# Designing a nanobody against wheat tyrosine–tRNA ligase

The target is tyrosine–tRNA ligase from Triticum, possibly a single domain of it: MMRAQVNLKIKQAFCPPKIVDKNPCLEYIQYIVFPWFDKFEVVRKENNGGNKTFLTMDELVADYEAGDLHPADVKPALAKAINEILKPVRDHFNSSSEAKILLNTVKKYRVSN

The starting binder is a nanobody (VHH): QVQLQESGGGLVQPGGSLRLSCAASGDVSSIDFMGWYRQSPGKQRELVATISSDGRTAHVYSVKGRFTISRENAKNAWYLQMNSLKPEDTGVYYCHAYSDGRGESWGQGTQVTVSS

Predicted starting complex, target first:
């Protein structure tokens, strides 16, 4: 999945302010980001709360429900985390000559059909 | 700038219903989330329900199944249908908008009183 596709999917994801229950963005953090990194890193301006690394999901939930962690700061942090998870996979496919040859063959087949 | 005006509050018996309305004017297209908050005496304002610009909704647990947030695009209006009202629902209800990320606008509030 391309970096731009990840960024778009997260931009469109439902992330209701202060509501944790059935919040897709928080579910991605809980079930993907925390198991992979054991943390969730948020970069934000000081007047929005400053940079914070959440070490547990409970800590993140507390700040989110209190309104101390805003969806506008969650989404870029989540996109960065997902793109870091996917970077090794993308690097493998981008460097593989077999994947490039197969892609070009499929493109030629589509045009001739 | 978005301006918000609530209406529809009042006195109702337990088990009754009310429908709150929020009329928005100004830069309405900038709204990312519209929400209803309530404030009981001596407490902080708390979120009750929210609706995104594309129509997805969320409600806090205490009102699920009883309250429904909705919107009417043609009128730039948002609603909170409140059914099966309880005394603990008593408070001032505020319409709220997040615009362009985190810009906030608040209405002036409408009183809801649930009393036997």
């Amino acid at each position: 999945m391309m970096r731009a596709q990840v960024n778009l999917k997260i931009k469109q994801a439902f992330c209701p302010p202060k509501i944790v229950d059935k919040n897709p963005c928080l579910e991605y953090i809980q079930y993907i980001v925390f198991p992979w990194f054991d943390k969730f890193e948020v970069v934000r301006k000081e007047n929005n709360g400053g940079n914070k690394t959440f070490l547990t999901m409970d800590e993140l939930v507390a700040d989110y429900e209190a309104g101390d962690l805003h969806p506008a700061d969650v989404k870029p942090a989540l996109a960065k985390a997902i793109n870091e998870i996917l970077k090794p996979v993308r690097d493998h496919f981008n460097s593989s000559s077999e994947a490039k040859i197969l892609l070009n063959t499929v493109k030629k087949y589509r045009v001739s059909n | 700038q978005v301006q918000l005006q609530e209406s529809g509050g009042g006195l109702v018996q337990p088990g009754g219903s009310l429908r709150l309305s929020c009329a928005a004017s100004g830069d309405v297209s900038s709204i990312d989330f519209m929400g209803w908050y309530r404030q009981s005496p001596g407490k902080q304002r708390e979120l009750v329900a929210t609706i995104s610009s594309d129509g997805r909704t969320a409600h806090v647990y205490s009102v699920k199944g009883r309250f429904t947030i909705s919107r009417e695009n043609a009128k730039n209006a948002w609603y909170l249908q409140m059914n099966s009202l309880k005394p603990e629902d008593t408070g001032v209800y505020y319409c709220h908008a997040y615009s362009d990320g985190r810009g906030e606008s608040w209405g002036q509030g409408t009183q809801v009183t649930v009393s036997s």

The site combines the target's Q12, a loop running from A13 to I19, and K22, N48, H70, A72 and D73. Residues are numbered sequentially along each chain, without an antibody numbering scheme. All structures and binding effects here are computed predictions, not experimental measurements.

## F33Y + A58G + G101D

Binder F33 in CDR1 rests on target F14, C15, P16 and P17, A58 in CDR2 meets F14, P16 and I19, and G101 in CDR3 grazes H70 and A72. What does F33Y + A58G + G101D do?

It is predicted to impair binding and is dropped. No reliable placement emerges, so its contacts are unknown. Losing the alanine methyl may leave a gap against the nonpolar loop, though the added hydroxyl or charge could also be responsible.

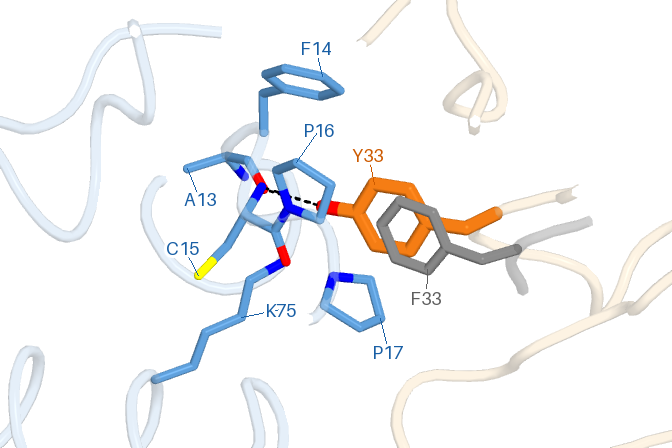
F33Y beside target F14 to P17, with the old side chain gray, the new one orange and target residues blue. The close-ups each come from a single predicted structure, whose polar contacts are dashed; only those that persist from model to model count as bonds in the text.

## T50V + R102V

Binder T50 in CDR2 lightly brushes target P16, P17 and I19. R102 in CDR3 lies against N48 and H70, hydrogen-bonds to N48 and forms a salt bridge with D73. How does T50V + R102V compare?

This candidate scores below the start, which stays in place. Its position on the target is uncertain, but a valine side chain can make neither of the arginine's polar interactions, a plausible cost.

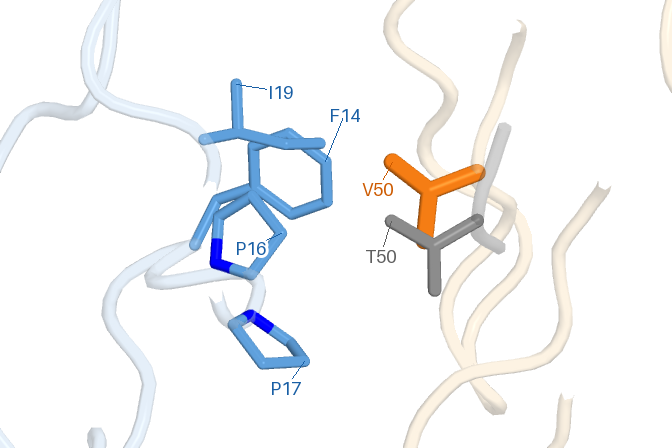
T50V with target F14, P16, P17 and I19.

## F33L + R56H + R102S

Binder R56 in CDR2 hydrogen-bonds to the backbone of target Q12 and leans on F14. What happens when it changes along with F33, on the proline loop, and R102, beside D73?

The candidate is predicted to bind far worse and is discarded, with no dependable model of the complex. All three side chains get shorter, so they may no longer reach their partners.

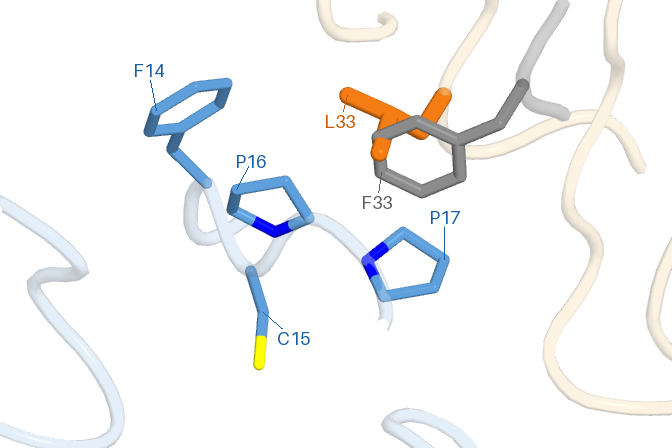
F33L with target F14, C15, P16 and P17.

## T57A + S99I + R102H

Binder T57 in CDR2 only skims target F14, S99 in CDR3 has no steady target contact, and R102 engages N48, H70 and D73. What follows from T57A + S99I + R102H?

Predicted binding improves greatly, making this the best design so far. A57 still skims F14, and I99 makes no lasting contact. H102 stays against N48 and H70 and replaces the salt bridge with a hydrogen bond to D73. A compact ring may fit here while giving up less flexibility than arginine, although the three substitutions share the credit.

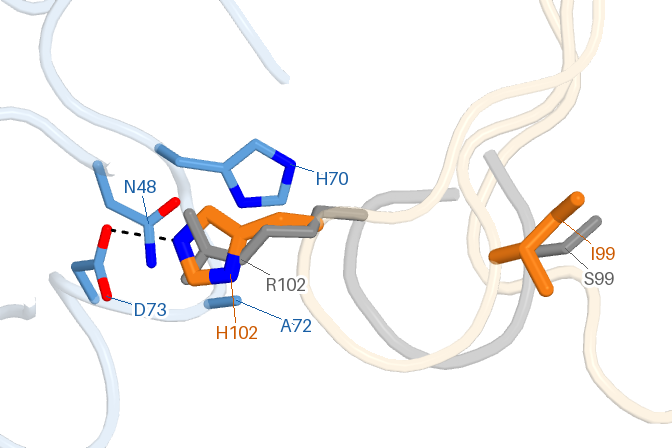
R102H and S99I with target N48, H70, A72 and D73.

## M34V + G101S

Binder M34 in CDR1 has no steady contact with the target, while the backbone of G101 now hydrogen-bonds to target H70. What is the effect of M34V + G101S?

The pair scores above the best design so far and is carried forward. S101 keeps the backbone bond, V34 stays out of the interface, and binder F33 loses contact with target F14. These contacts do not explain the gain. Serine may steady CDR3, or valine may settle the fold.

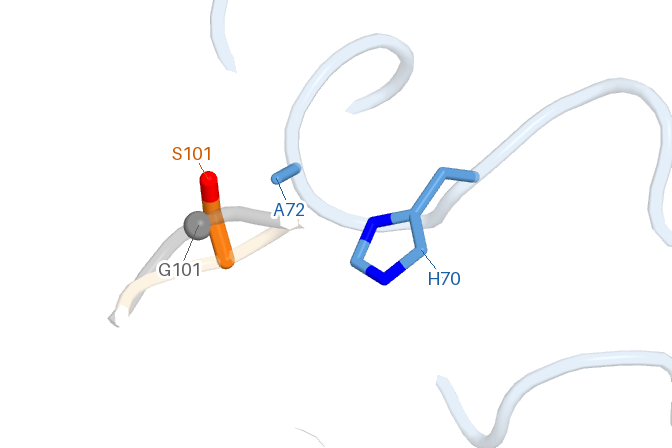
G101S with target H70 and A72.

## S101G + H102R

Binder S101 bonds to target H70 through its backbone, and H102 touches N48, H70 and D73, hydrogen-bonding to N48 and D73 in this model. What if both return to their starting residues?

The result is predicted to bind far worse, so S101 and H102 stay. Yet G101 keeps the backbone bond, R102 restores the salt bridge, and binder F33 regains target F14. The contacts do not account for the drop, which suggests that the serine and histidine pair helps through fit or loop shape.

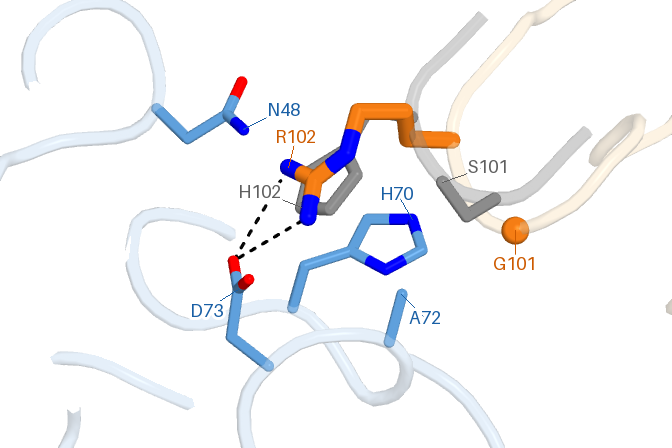
H102R and S101G with target N48, H70, A72 and D73.

## F33W

In the best design so far, binder F33 rests on target P16 and P17. How does tryptophan fare in its place?

F33W is predicted to improve binding and is kept. W33 covers F14 and C15 as well as the prolines. Aromatic faces stack well against proline rings, and the broader indole probably spans this loop more fully. As a lone substitution, it earns the credit itself.

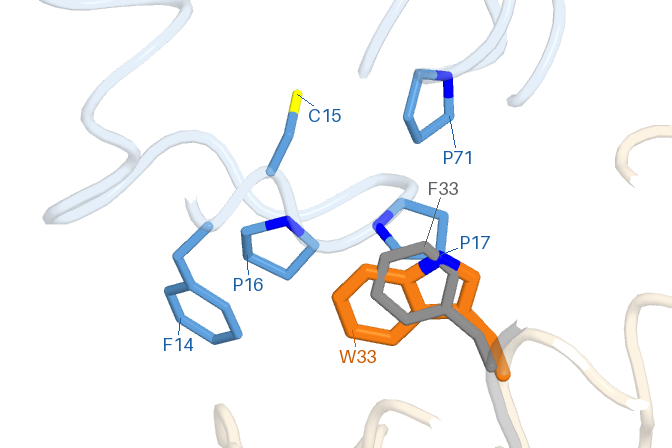
F33W with target F14 to P17 and P71.

## Y98I

Binder Y98 in CDR3 lies against target P17 and H70. What does an isoleucine do here?

Predicted binding is essentially unchanged, and Y98 is retained. I98 touches P17 but not H70. Elsewhere, binder H102 gains a hydrogen bond to target N48, while framework Y37 loses one to target K18. These shifts may cancel, or nonpolar contact with P17 may be enough at this position.

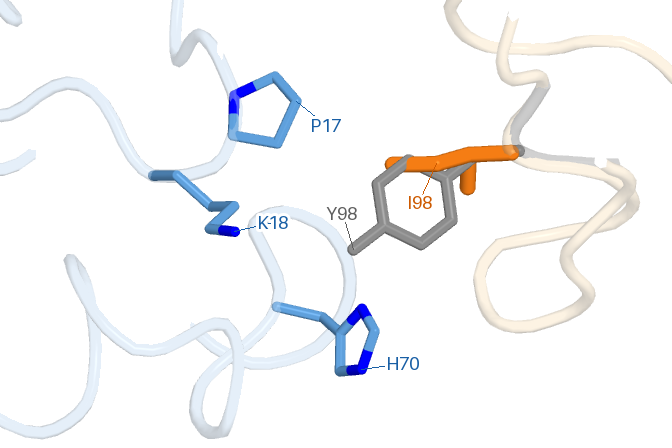
Y98I with target P17, K18 and H70.

## Y98N + S101G

Both binder residues meet target H70, S101 through its backbone and Y98 through a side chain that also reaches P17. Where does Y98N + S101G land?

It scores below the best design so far and is set aside. N98 hydrogen-bonds to H70 but leaves P17, G101 keeps its backbone bond, and binder Y37 loses its bond to target K18. Since isoleucine also loses that K18 bond without a net penalty, the likelier causes are the missing P17 contact or a looser loop with glycine.

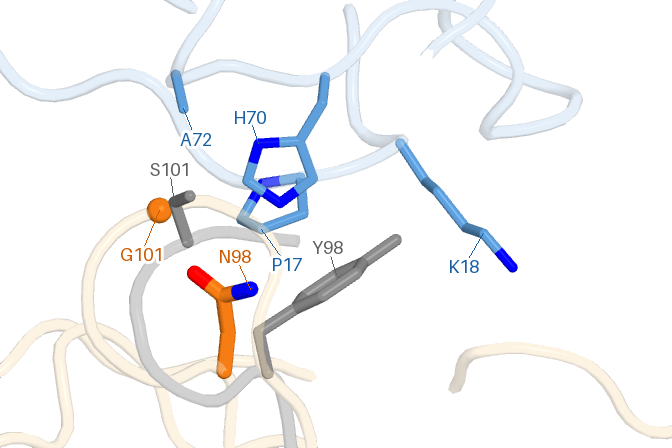
Y98N and S101G with target P17, K18, H70 and A72.

## R56Y + H59M

Binder R56 bonds to the target's Q12 backbone and lies along F14, while H59 in CDR2 just grazes I19. What comes of R56Y + H59M?

The pair is predicted to impair binding severely and is not kept. It cannot be placed with confidence. Tyrosine could meet F14, but may be unable to reproduce arginine's bond to Q12. The part played by M59 is unresolved.

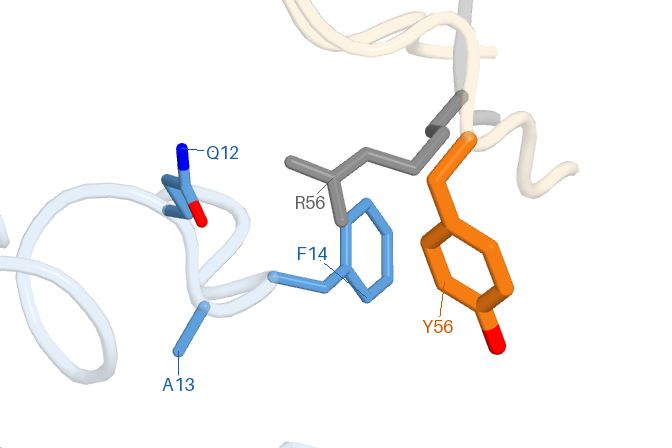
R56Y with target Q12, A13 and F14.

## W33H + R56Q + A57V

Binder W33 covers target F14 to P17, R56 holds Q12 and F14, and A57 skims F14. How does the design respond when all three change?

It scores far below the best design so far, which stands, and has no trustworthy binding geometry. Histidine offers the prolines a smaller, more polar ring, and glutamine lacks arginine's reach and charge. Either could weaken the hold on the loop.

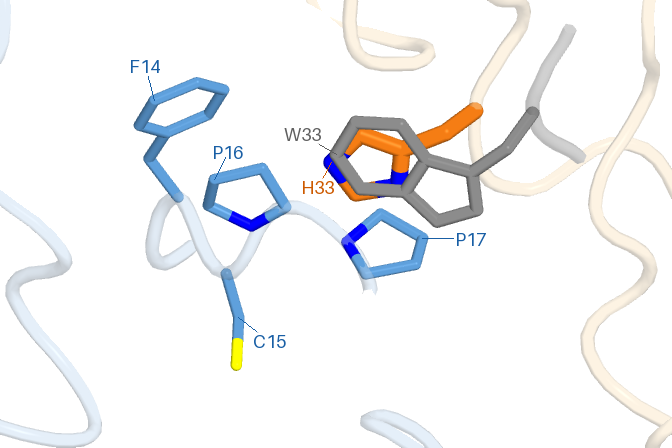
W33H with target F14, C15, P16 and P17.

## R56S + S101G

Binder R56 contacts target Q12 and F14, and the S101 backbone bonds to H70. What is expected of R56S + S101G?

This candidate is predicted to bind much worse and is rejected. Its arrangement on the target is unclear. Serine is probably too short to span Q12 and F14. Earlier candidates carrying S101G still dock convincingly, which points toward position 56 without isolating it.

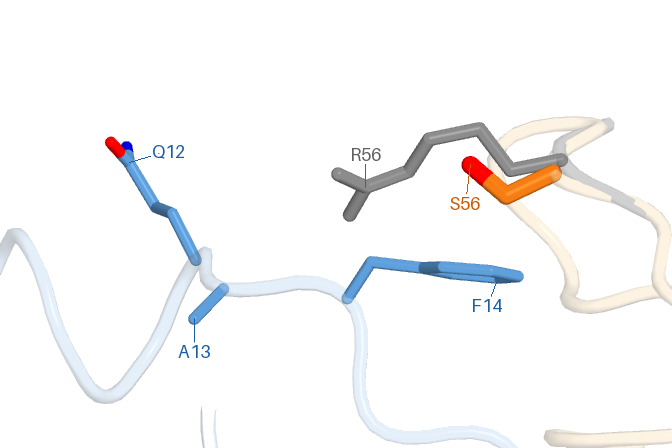
R56S with target Q12, A13 and F14, the variant overlaid on the earlier design's pose.

## R56F + Y98R

Binder R56 sits by target Q12 and F14, and Y98 by P17 and H70. What if the first becomes aromatic and the second positively charged?

Predicted binding falls sharply, no convincing complex forms, and neither substitution is kept. Phenylalanine has no side-chain donor for the Q12 backbone. Arginine at 98 may also be a poor partner for the nonpolar P17.

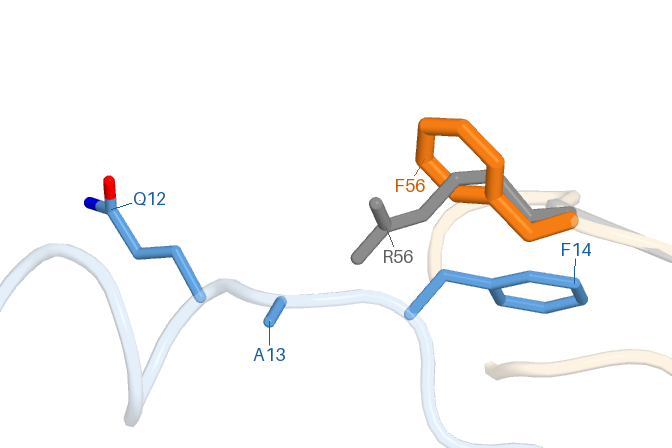
R56F with target Q12, A13 and F14, the variant overlaid on the earlier design's pose.

## W33F + T50F + A57M

Binder W33 spans target F14 to P17, T50 brushes P16, P17 and I19, and A57 brushes F14. How does this set of nonpolar replacements perform?

It scores far below the best design so far and is dropped, without a reliable pose. Earlier designs dock with F33, so the reversal alone seems insufficient to explain this. The bulkier F50 or M57 may crowd the target loop.

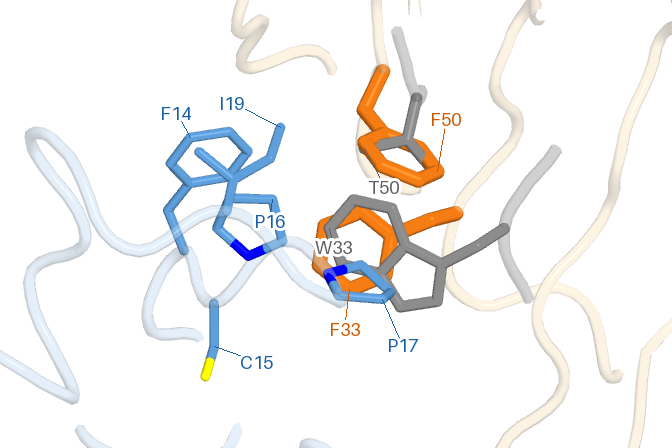
W33F and T50F with target F14 to P17 and I19.

## W33F + R56Q + S101R

Binder W33 lies over the target's proline loop, R56 bonds to Q12, and S101 bonds to H70. What does W33F + R56Q + S101R yield?

The combination is predicted to bind far worse and is left behind. No pose is dependable enough to read. It gives up the favored tryptophan, may lose the Q12 bond, and puts a long charged side chain where only small residues have docked well.

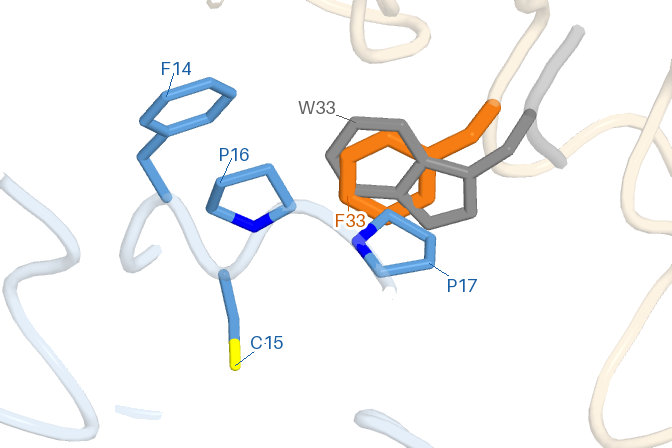
W33F with target F14, C15, P16 and P17.

## T50D + A57V + H102Y

Binder T50 and A57 lightly touch the target's F14 to I19 loop, while H102 rests against N48 and H70 and hydrogen-bonds to D73. What happens with T50D + A57V + H102Y?

These substitutions are predicted to impair binding greatly, and the best design so far is unchanged. The placement is again uncertain. Aspartate may bury a charge beside nonpolar residues, and tyrosine may be too long for the histidine's niche.

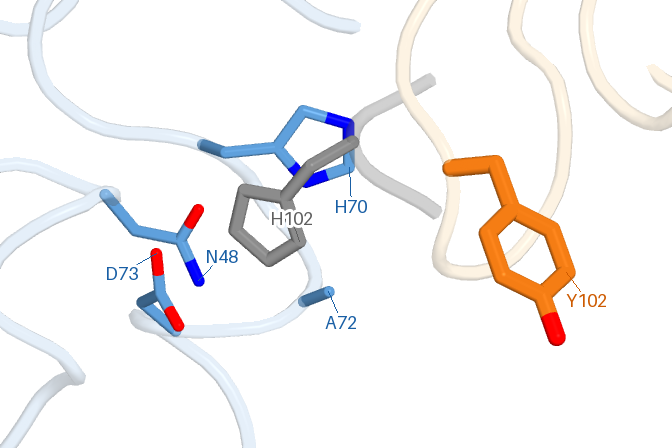
H102Y with target N48, H70, A72 and D73, the variant overlaid on the earlier design's pose.

## The resulting design

The best design overall carries F33W + M34V + T57A + S99I + G101S + R102H: QVQLQESGGGLVQPGGSLRLSCAASGDVSSIDWVGWYRQSPGKQRELVATISSDGRAAHVYSVKGRFTISRENAKNAWYLQMNSLKPEDTGVYYCHAYIDSHGESWGQGTQVTVSS

It is predicted to bind far better than the start, with a confidently modelled interface.

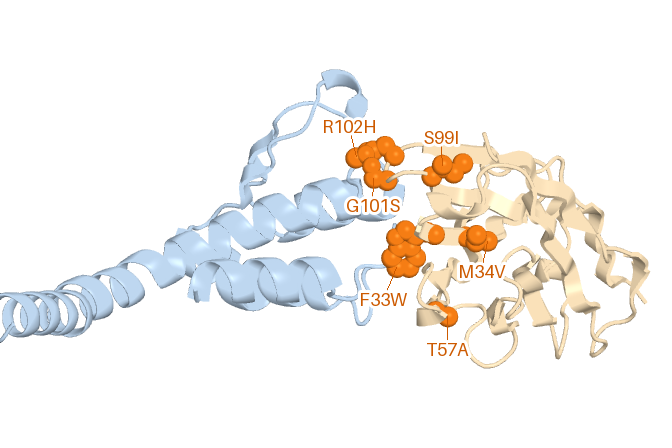
The final complex, with the target pale blue, the binder pale orange and side chains that differ from the start as orange spheres.

## What this target wants from a binder

The predictions favor broad nonpolar cover for the target's F14 to I19 loop. Tryptophan at binder position 33 has the clearest support, with A58 and framework L47 completing the patch. Position 98 accepts tyrosine or isoleucine, both of which touch target P17.

Around this patch, the models favor binder R56 for the Q12 backbone and F14, and S101 with H102 for N48, H70 and D73. Binder Y37 bonds to target K18, while binder K64 sits near the like-charged target K22, an untested possible repulsion.

The predictions argue against replacing R56, placing small or polar residues at 33, and adding bulk or charge at 50 or 101. These cautions are inferences, since each comes from candidates with several substitutions.